Student: The target is the Smr domain-containing protein from Brachyspira.

Target sequence: MLNKYDFHGKSAKETKLELINILETLINNNFSNSIEIVFGRGLHSINNKPILRHVVIRVVKKYKKIGHIKKYFLRKRTLGGSIIVRLYNQ

Starting nanobody, numbered sequentially: EVQLVESGGGLVQAGGFLRLSCELRGSTSNLYYVAWFRQAPGKEREFVAGMFASTNYAEFVKGRFTISRDNAKSTVYLQMSSLKPEDTAIYFCARGNYYTSYPTVSDLDYWGRGTQVTVSS

This is the structural model for those sequences.
């Protein structure tokens, strides 16, 4: 199951556009499980985590507000380097 | 069980065109990341192109290749144009449950046997 999405090395603009496309694809295919969105995979991603995290959270909050996301939370195991998102069954 | 079957390889002159196909058998869903890799003799497999909701390409592609998919046929394509002798390799189709823009071999879970592409000068 495709449930982990890693945006390390992407710009904020690329991350926003790709994440929106991913969410729309999952919603249109009635995906109702959890996904993990990862902001980085290495030491260089540490300096970029706040920027990508902010972009991802803004997109996720929008989709939660309009009724497609049930809940989301930062994953403690990754020290806030990833977010878990649970989609509604459509 | 998931099987990937590549086809469409062959011998072509430099500047030519080929379309590779990858049939994904045994899939119950369209929710998978698919990628093309290639391996020239004596070299490691390298990422060429990948897609899920968006497409990603290795820098050496420079607009010459296009990845696409037909979900009704469970088939993924690599349209190759402006082929160069340096593109000579075995091309592999792969599928994964992990999305990243530039995957390594270890990021993919299922692999085809590959199809040979030979570009003569």
């Amino acid at each position: 199951m495709l449930n982990k999405y890693d945006f390390h090395g992407k710009s904020a603009k690329e991350t926003k556009l790709e994440l929106i496309n991913i969410l729309e694809t999952l919603i249109n295919n009635n995906f109702s499980n959890s996904i993990e969105i990862v902001f980085g995979r290495g030491l260089h991603s540490i300096n970029n985590k706040p920027i990508l995290r902010h972009v991802v959270i803004r997109v996720v909050k929008k989709y939660k507000k309009i009724g497609h996301i049930k809940k989301y939370f930062l994953r403690k195991r990754t020290l806030g380097g990833s977010i878990i998102v649970r989609l509604y069954n459509q | 069980e998931v099987q990937l079957v590549e086809s469409g390889g062959g011998l072509v002159q430099a500047g030519g065109f080929l379309r590779l196909s990858c049939e994904l058998r045994g899939s119950t869903s369209n929710l998978y990341y698919v990628a093309w890799f290639r391996q020239a003799p004596g070299k490691e497999r390298e990422f060429v192109a990948g897609m899920f909701a968006s497409t990603n390409y290795a820098e050496f592609v420079k607009g010459r290749f296009t990845i696409s998919r037909d979900n009704a046929k469970s088939t993924v394509y690599l349209q190759m144009s402006s082929l160069k002798p340096e593109d000579t390799a075995i091309y592999f189709c792969a599928r994964g449950n992990y999305y990243t823009s530039y995957p390594t071999v270890s990021d993919l879970d299922y692999w085809g046997r590959g199809t040979q592409v030979t570009v003569s000068s």

All structures and binding outcomes here are computed predictions, not measurements.

What does Leu31→Val/Tyr98→Phe/Asp107→Phe do to the nanobody?

Tutor: It is predicted to be very harmful, leaving no reliable pose. In the parent, our best design so far, CDR1's Leu31 rests against target Leu26, Asn29 and Phe31, while CDR3's Tyr98 hydrogen-bonds to target Asp6 and Arg41. Valine is shorter and phenylalanine lacks the hydroxyl, but neither can be blamed separately. Binder Asp107 only grazes that arginine.

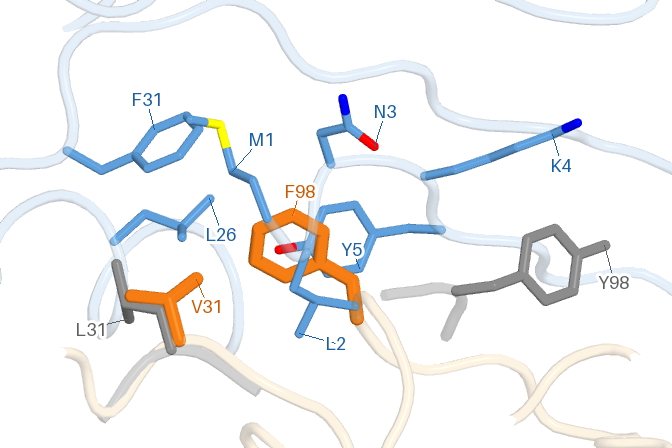
Tyr98→Phe and Leu31→Val overlaid on the parent's pose near target Lys4, Leu26 and Phe31, with old side chains gray, new ones orange and target residues blue. Only one of the repeated predictions is pictured each time, with dashes for its possible hydrogen bonds; the description keeps to bonds found in a majority of the models.

Student: And Leu31→Pro alone?

Tutor: That is expected to hurt badly, and no dependable pose emerges. Proline probably cannot reach the largely hydrophobic patch that leucine covers, and may also bend CDR1.

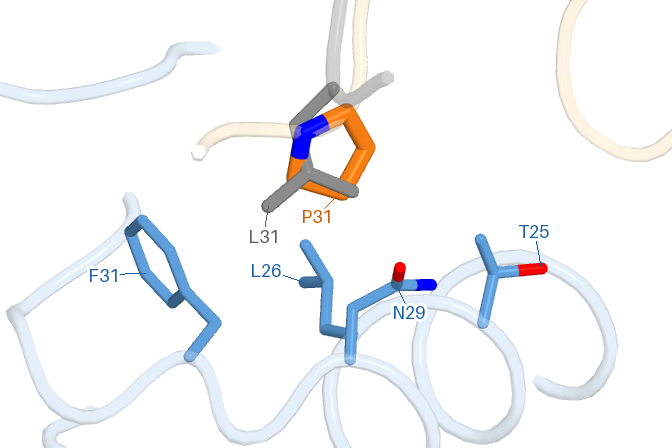
Leu31→Pro beside target Leu26, Asn29 and Phe31.

Student: What about Leu31→Asn/Phe52→Pro/Tyr99→Ser?

Tutor: The calculation strongly disfavors it and cannot place it confidently. Besides Leu31, two aromatics go. Phe52 in CDR2 sits against target Leu2, Tyr5, Ile22 and Thr25. Tyr99 in CDR3 pairs its backbone with target Lys4 and Asp6, lies on Tyr5 and Ile22, and hydrogen-bonds to Glu18. Any of these replacements could be costly.

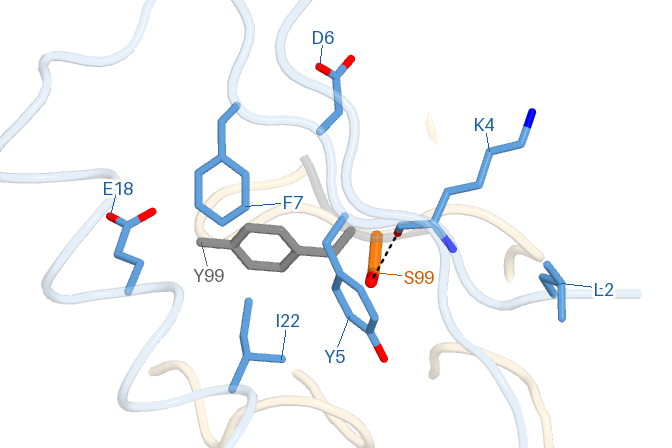
Tyr99→Ser among target Tyr5, Glu18 and Ile22.

Student: How does Asn56→Glu fare?

Tutor: It is a poorer predicted binder. This CDR2 asparagine hydrogen-bonds to target Lys10, but glutamate ends up near target Glu18, where like charges presumably repel. Other contacts go too, including binder Ser54's hydrogen bond to target Asn21.

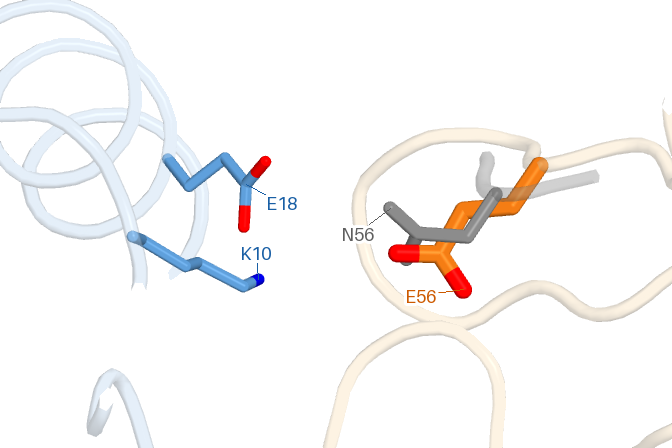
Asn56→Glu with target Lys10 and Glu18.

Student: And Ser101→Asp, in CDR3?

Tutor: It is predicted to be very harmful, with no trustworthy pose. The serine touches and hydrogen-bonds to target Lys10. An acid might seem a good partner for lysine, but target Glu18 is nearby and may repel this one too.

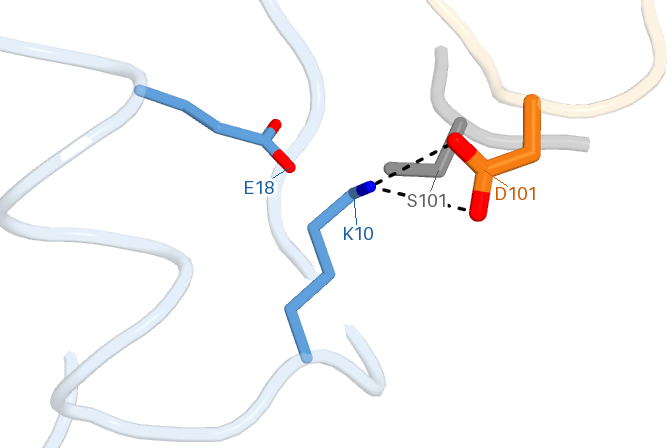
Ser101→Asp near target Lys10 and Glu18.

Student: What happens with Leu31→Arg/Tyr33→Leu/Gly96→Pro?

Tutor: The calculation disfavors it heavily and finds no convincing pose. Arginine puts a charge where leucine meets the hydrophobic patch. Binder Tyr33 leans on target Leu2, which Gly96 just brushes, and proline could constrain CDR3. Their effects cannot be separated.

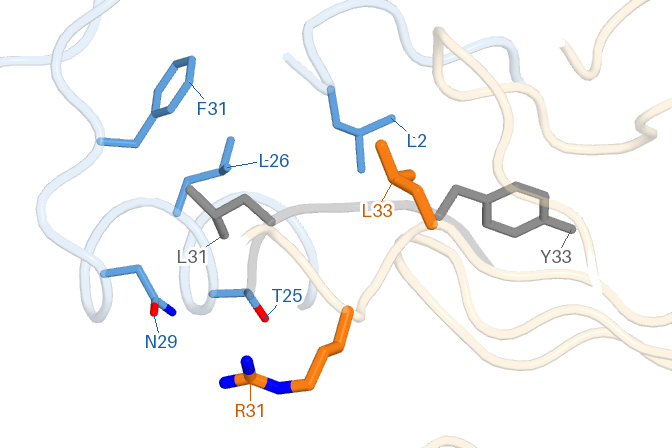
Leu31→Arg and Tyr33→Leu overlaid on the parent's pose near target Leu2, Leu26 and Phe31.

Student: What about Tyr99→Phe?

Tutor: It is expected to hurt greatly, and the pose becomes uncertain. Phenylalanine keeps the ring and could still pair through its backbone, so the likely cause is the missing hydroxyl, which hydrogen-bonds to target Glu18 in the parent.

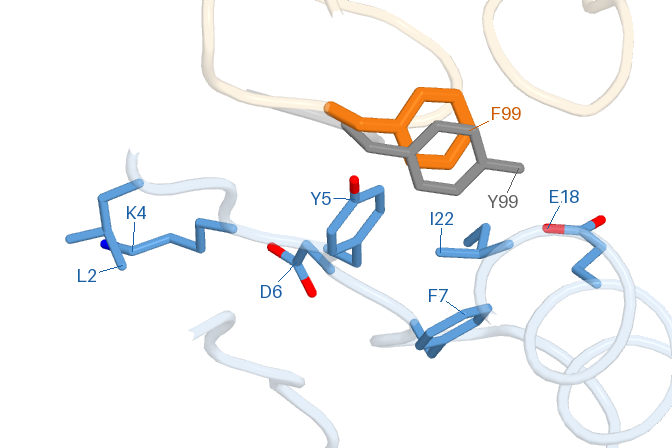
Tyr99→Phe with target Tyr5, Glu18 and Ile22.

Student: And Ala53→Val/Tyr98→Ile/Tyr102→Asn?

Tutor: This variant is a better predicted binder and becomes the parent. In CDR2, Ala53 touches target Asn21 and Ile22, whereas valine touches Ile22 and Thr25. Ile98 keeps contact with target Lys4 but gives up tyrosine's hydrogen bonds, so those appear dispensable. Position 102 has no steady contact either way.

Binder Asn97 gains a backbone hydrogen bond with target Asn3, and Ser54 trades its bond to target Asn21 for packing on Glu18. Binder Tyr33's contact and Ser101's hydrogen bond disappear. No single mutation can take the credit.

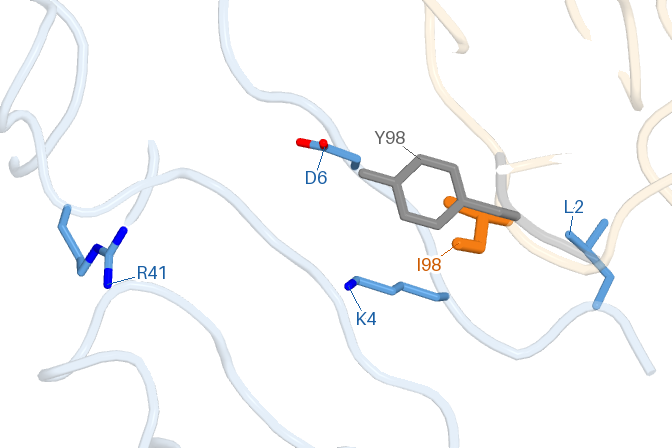
Tyr98→Ile beside target Lys4, Asp6 and Arg41.

Student: From there, what does Leu31→Asn/Val53→Gly/Asn97→Asp do?

Tutor: It is a far poorer predicted binder, without a reliable pose. Two hydrophobic side chains that meet the target's helix are gone. Aspartate also cannot donate a side-chain hydrogen bond, as Asn97 may do to the backbone of target Met1. All three are plausible causes.

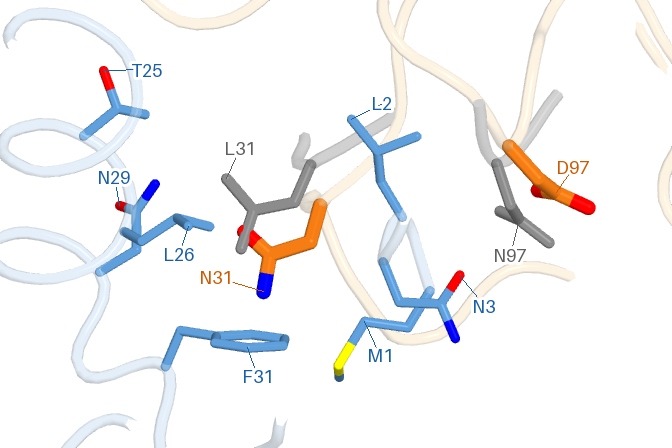
Leu31→Asn and Asn97→Asp near target Met1, Asn3, Leu26 and Phe31.

Student: How about Tyr32→Val/Ser54→Lys/Thr100→Arg?

Tutor: The combination is predicted to be very harmful and has no settled pose. Binder Tyr32 and Thr100 only skim target Leu2 and Asp6, respectively, while Ser54 sits against target Glu18. The new positive charges could complement those acids in principle, but perhaps such long side chains do not fit.

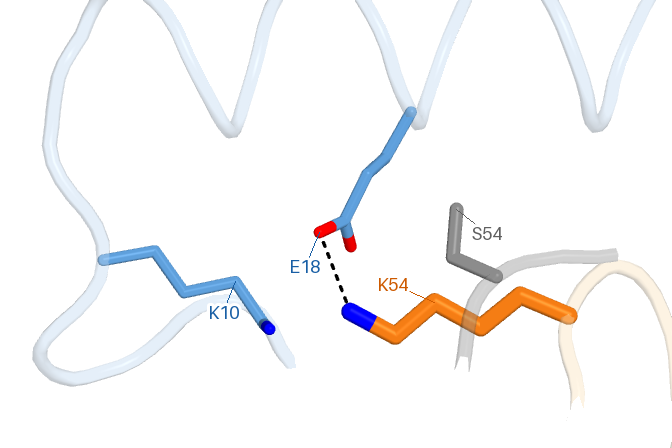
Ser54→Lys near target Lys10 and Glu18.

Student: And Ser54→Tyr/Gly96→Leu/Ile98→Met?

Tutor: Strongly disfavored by the calculation, again without a credible pose. Two small residues, near target Glu18 and Leu2, become bulky, and flexible methionine replaces the isoleucine against target Lys4. Crowding is possible, though its source is not isolated.

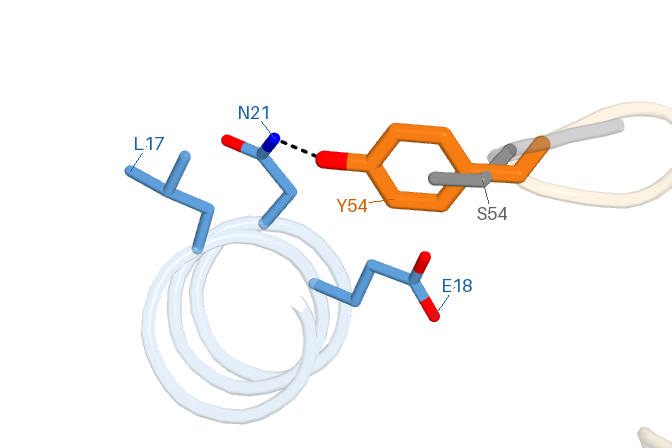
Ser54→Tyr beside target Leu17, Glu18 and Asn21.

Student: What does Phe52→Tyr do?

Tutor: It is expected to hurt considerably. The ring still meets target Leu2, Tyr5 and Ile22, and even adds a hydrogen bond to Tyr5. However, binder Leu31 loses target Leu26 and Phe31, and Asn97 loses its bond to target Met1. Accommodating the hydroxyl seems to shift the nanobody off more valuable contacts.

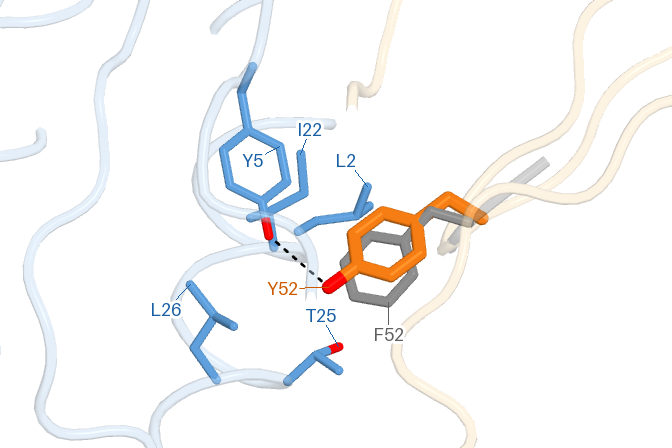
Phe52→Tyr among target Leu2, Tyr5 and Ile22.

Student: And Ser54→Gly?

Tutor: That is a much poorer predicted binder, with no dependable pose. Glycine removes the side chain that meets target Glu18 and may loosen CDR2. With the larger replacements also in disfavored variants, serine's size may suit this spot.

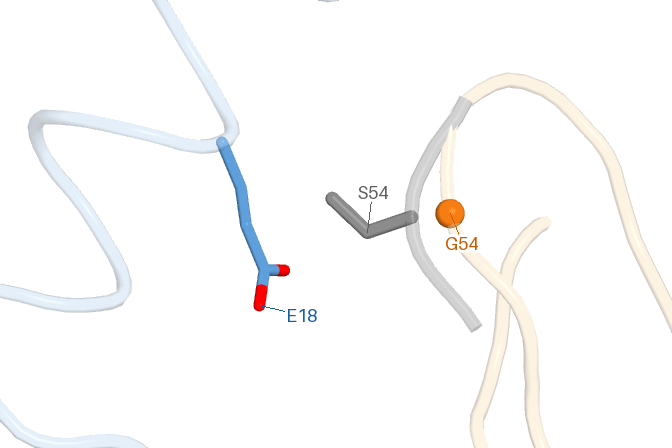
Ser54→Gly next to target Glu18.

Student: What about Asn30→Phe in CDR1?

Tutor: The calculation disfavors it by a wide margin. The asparagine has no steady target contact, while phenylalanine reaches target Asn29, and binder Val53 picks up target Asn21. These added contacts do not explain the result.

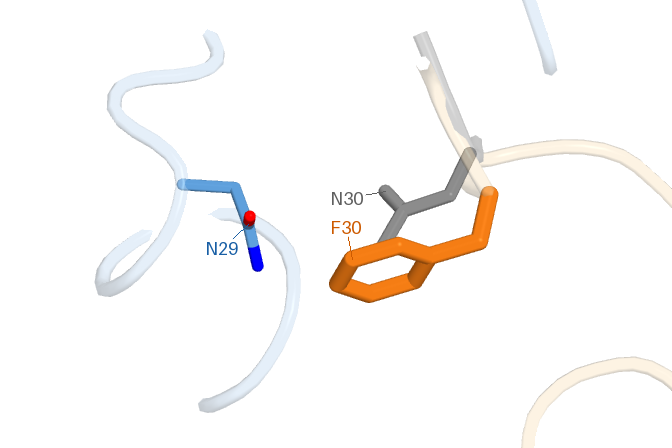
Asn30→Phe beside target Asn29.

Student: How does Asn56→Phe fare?

Tutor: It is predicted to be helpful and is carried forward. In this parent, Asn56 only grazes target Lys10. Phenylalanine lightly touches both Lys10 and Glu18, and binder Val53 gains target Asn21. An uncharged ring may cover this edge without glutamate's repulsion, though the contacts are thin evidence.

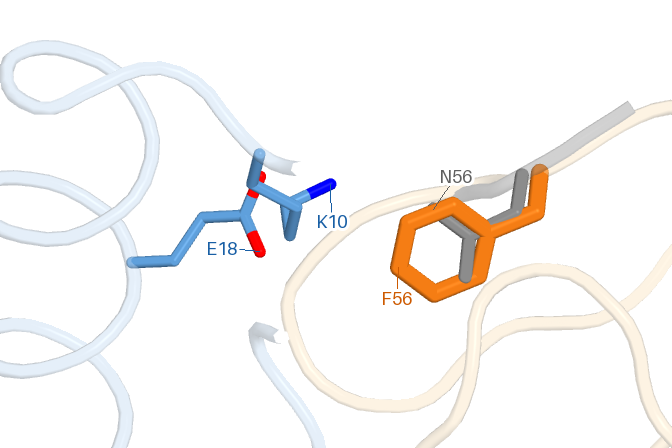
Asn56→Phe with target Lys10 and Glu18.

Student: And Phe52→Leu/Phe56→Val/Tyr99→Phe?

Tutor: It is expected to hurt severely, with no reliable pose. Two CDR2 rings become smaller aliphatic groups, and position 99 loses the hydroxyl that reaches target Glu18. That last mutation is very harmful alone in the earlier prediction, so we learn little about the other two.

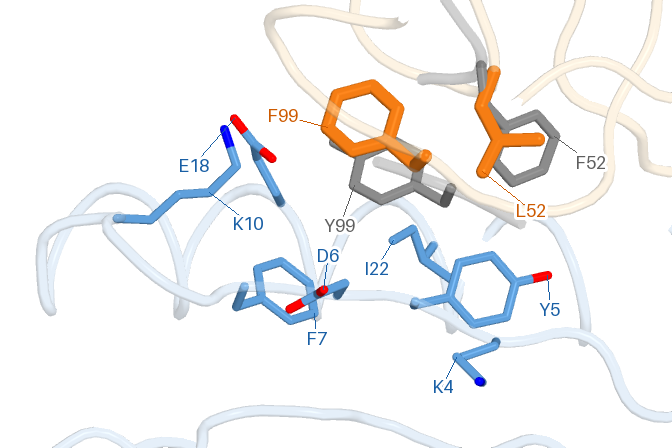
Tyr99→Phe and Phe52→Leu near target Tyr5, Glu18 and Ile22.

Student: What does Val53→Thr do?

Tutor: The calculation favors it, making this the new parent. Valine contacts target Asn21, Ile22 and Thr25. Threonine keeps only the two polar partners, while binder Phe56 now settles against target Glu18. A similarly shaped but more polar side chain may suit this stretch of helix, although no new hydrogen bond appears.

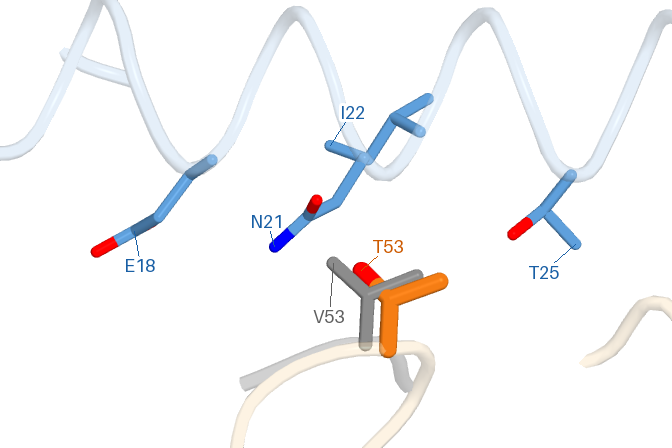
Val53→Thr beside target Asn21, Ile22 and Thr25.

Student: And Thr53→Ile?

Tutor: It is a far poorer predicted binder. Isoleucine regains target Ile22, and binder Asn97 adds a backbone bond with target Lys4, but binder Ser54 and Phe56 both lose target Glu18. The larger side chain probably props CDR2 away from that part of the helix.

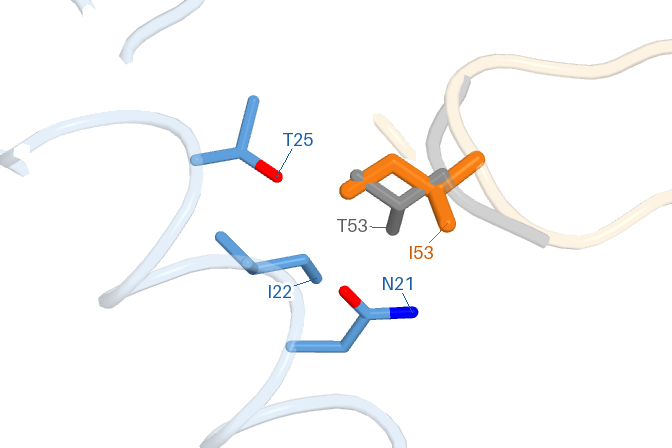
Thr53→Ile beside target Asn21, Ile22 and Thr25.

Student: Which design is best overall?

Tutor: The one carrying Ala53→Thr/Asn56→Phe/Tyr98→Ile/Tyr102→Asn. It is a far better predicted binder than the start, with a confidently modelled interface.

Final sequence: EVQLVESGGGLVQAGGFLRLSCELRGSTSNLYYVAWFRQAPGKEREFVAGMFTSTFYAEFVKGRFTISRDNAKSTVYLQMSSLKPEDTAIYFCARGNIYTSNPTVSDLDYWGRGTQVTVSS

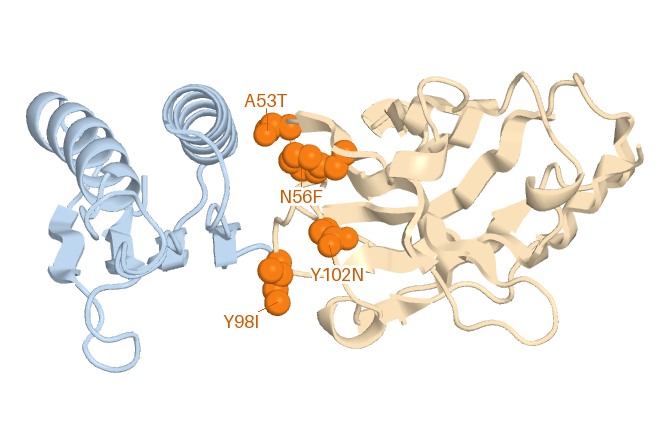
The final complex, with the target pale blue, the nanobody pale orange and side chains that differ from the start as orange spheres.

Student: So what does this target want from a binder?

Tutor: The predictions favor a CDR3 that pairs backbone to backbone with target Asn3, Lys4 and Asp6. Binder Tyr99 anchors it, with its ring against target Tyr5, Phe7 and Ile22 and its hydroxyl at Glu18. Beside it, Asn97 holds target Met1, and isoleucine suffices at 98 against target Lys4.

They also favor hydrophobic packing by binder Leu31 on target Leu26 and Phe31, and by an unhydroxylated Phe52 among target Leu2, Tyr5, Ile22 and Thr25. Along the helix, they prefer compact, polar Thr53 against target Asn21 and Thr25, with Ser54 and Phe56 meeting Glu18.

They disfavor acids at binder positions 56 and 101, phenylalanine at 30 or 99, proline at 31, tyrosine at 52, isoleucine at 53 and glycine at 54. An extra contact is no guarantee of better predicted binding, especially when it comes with the loss of existing ones.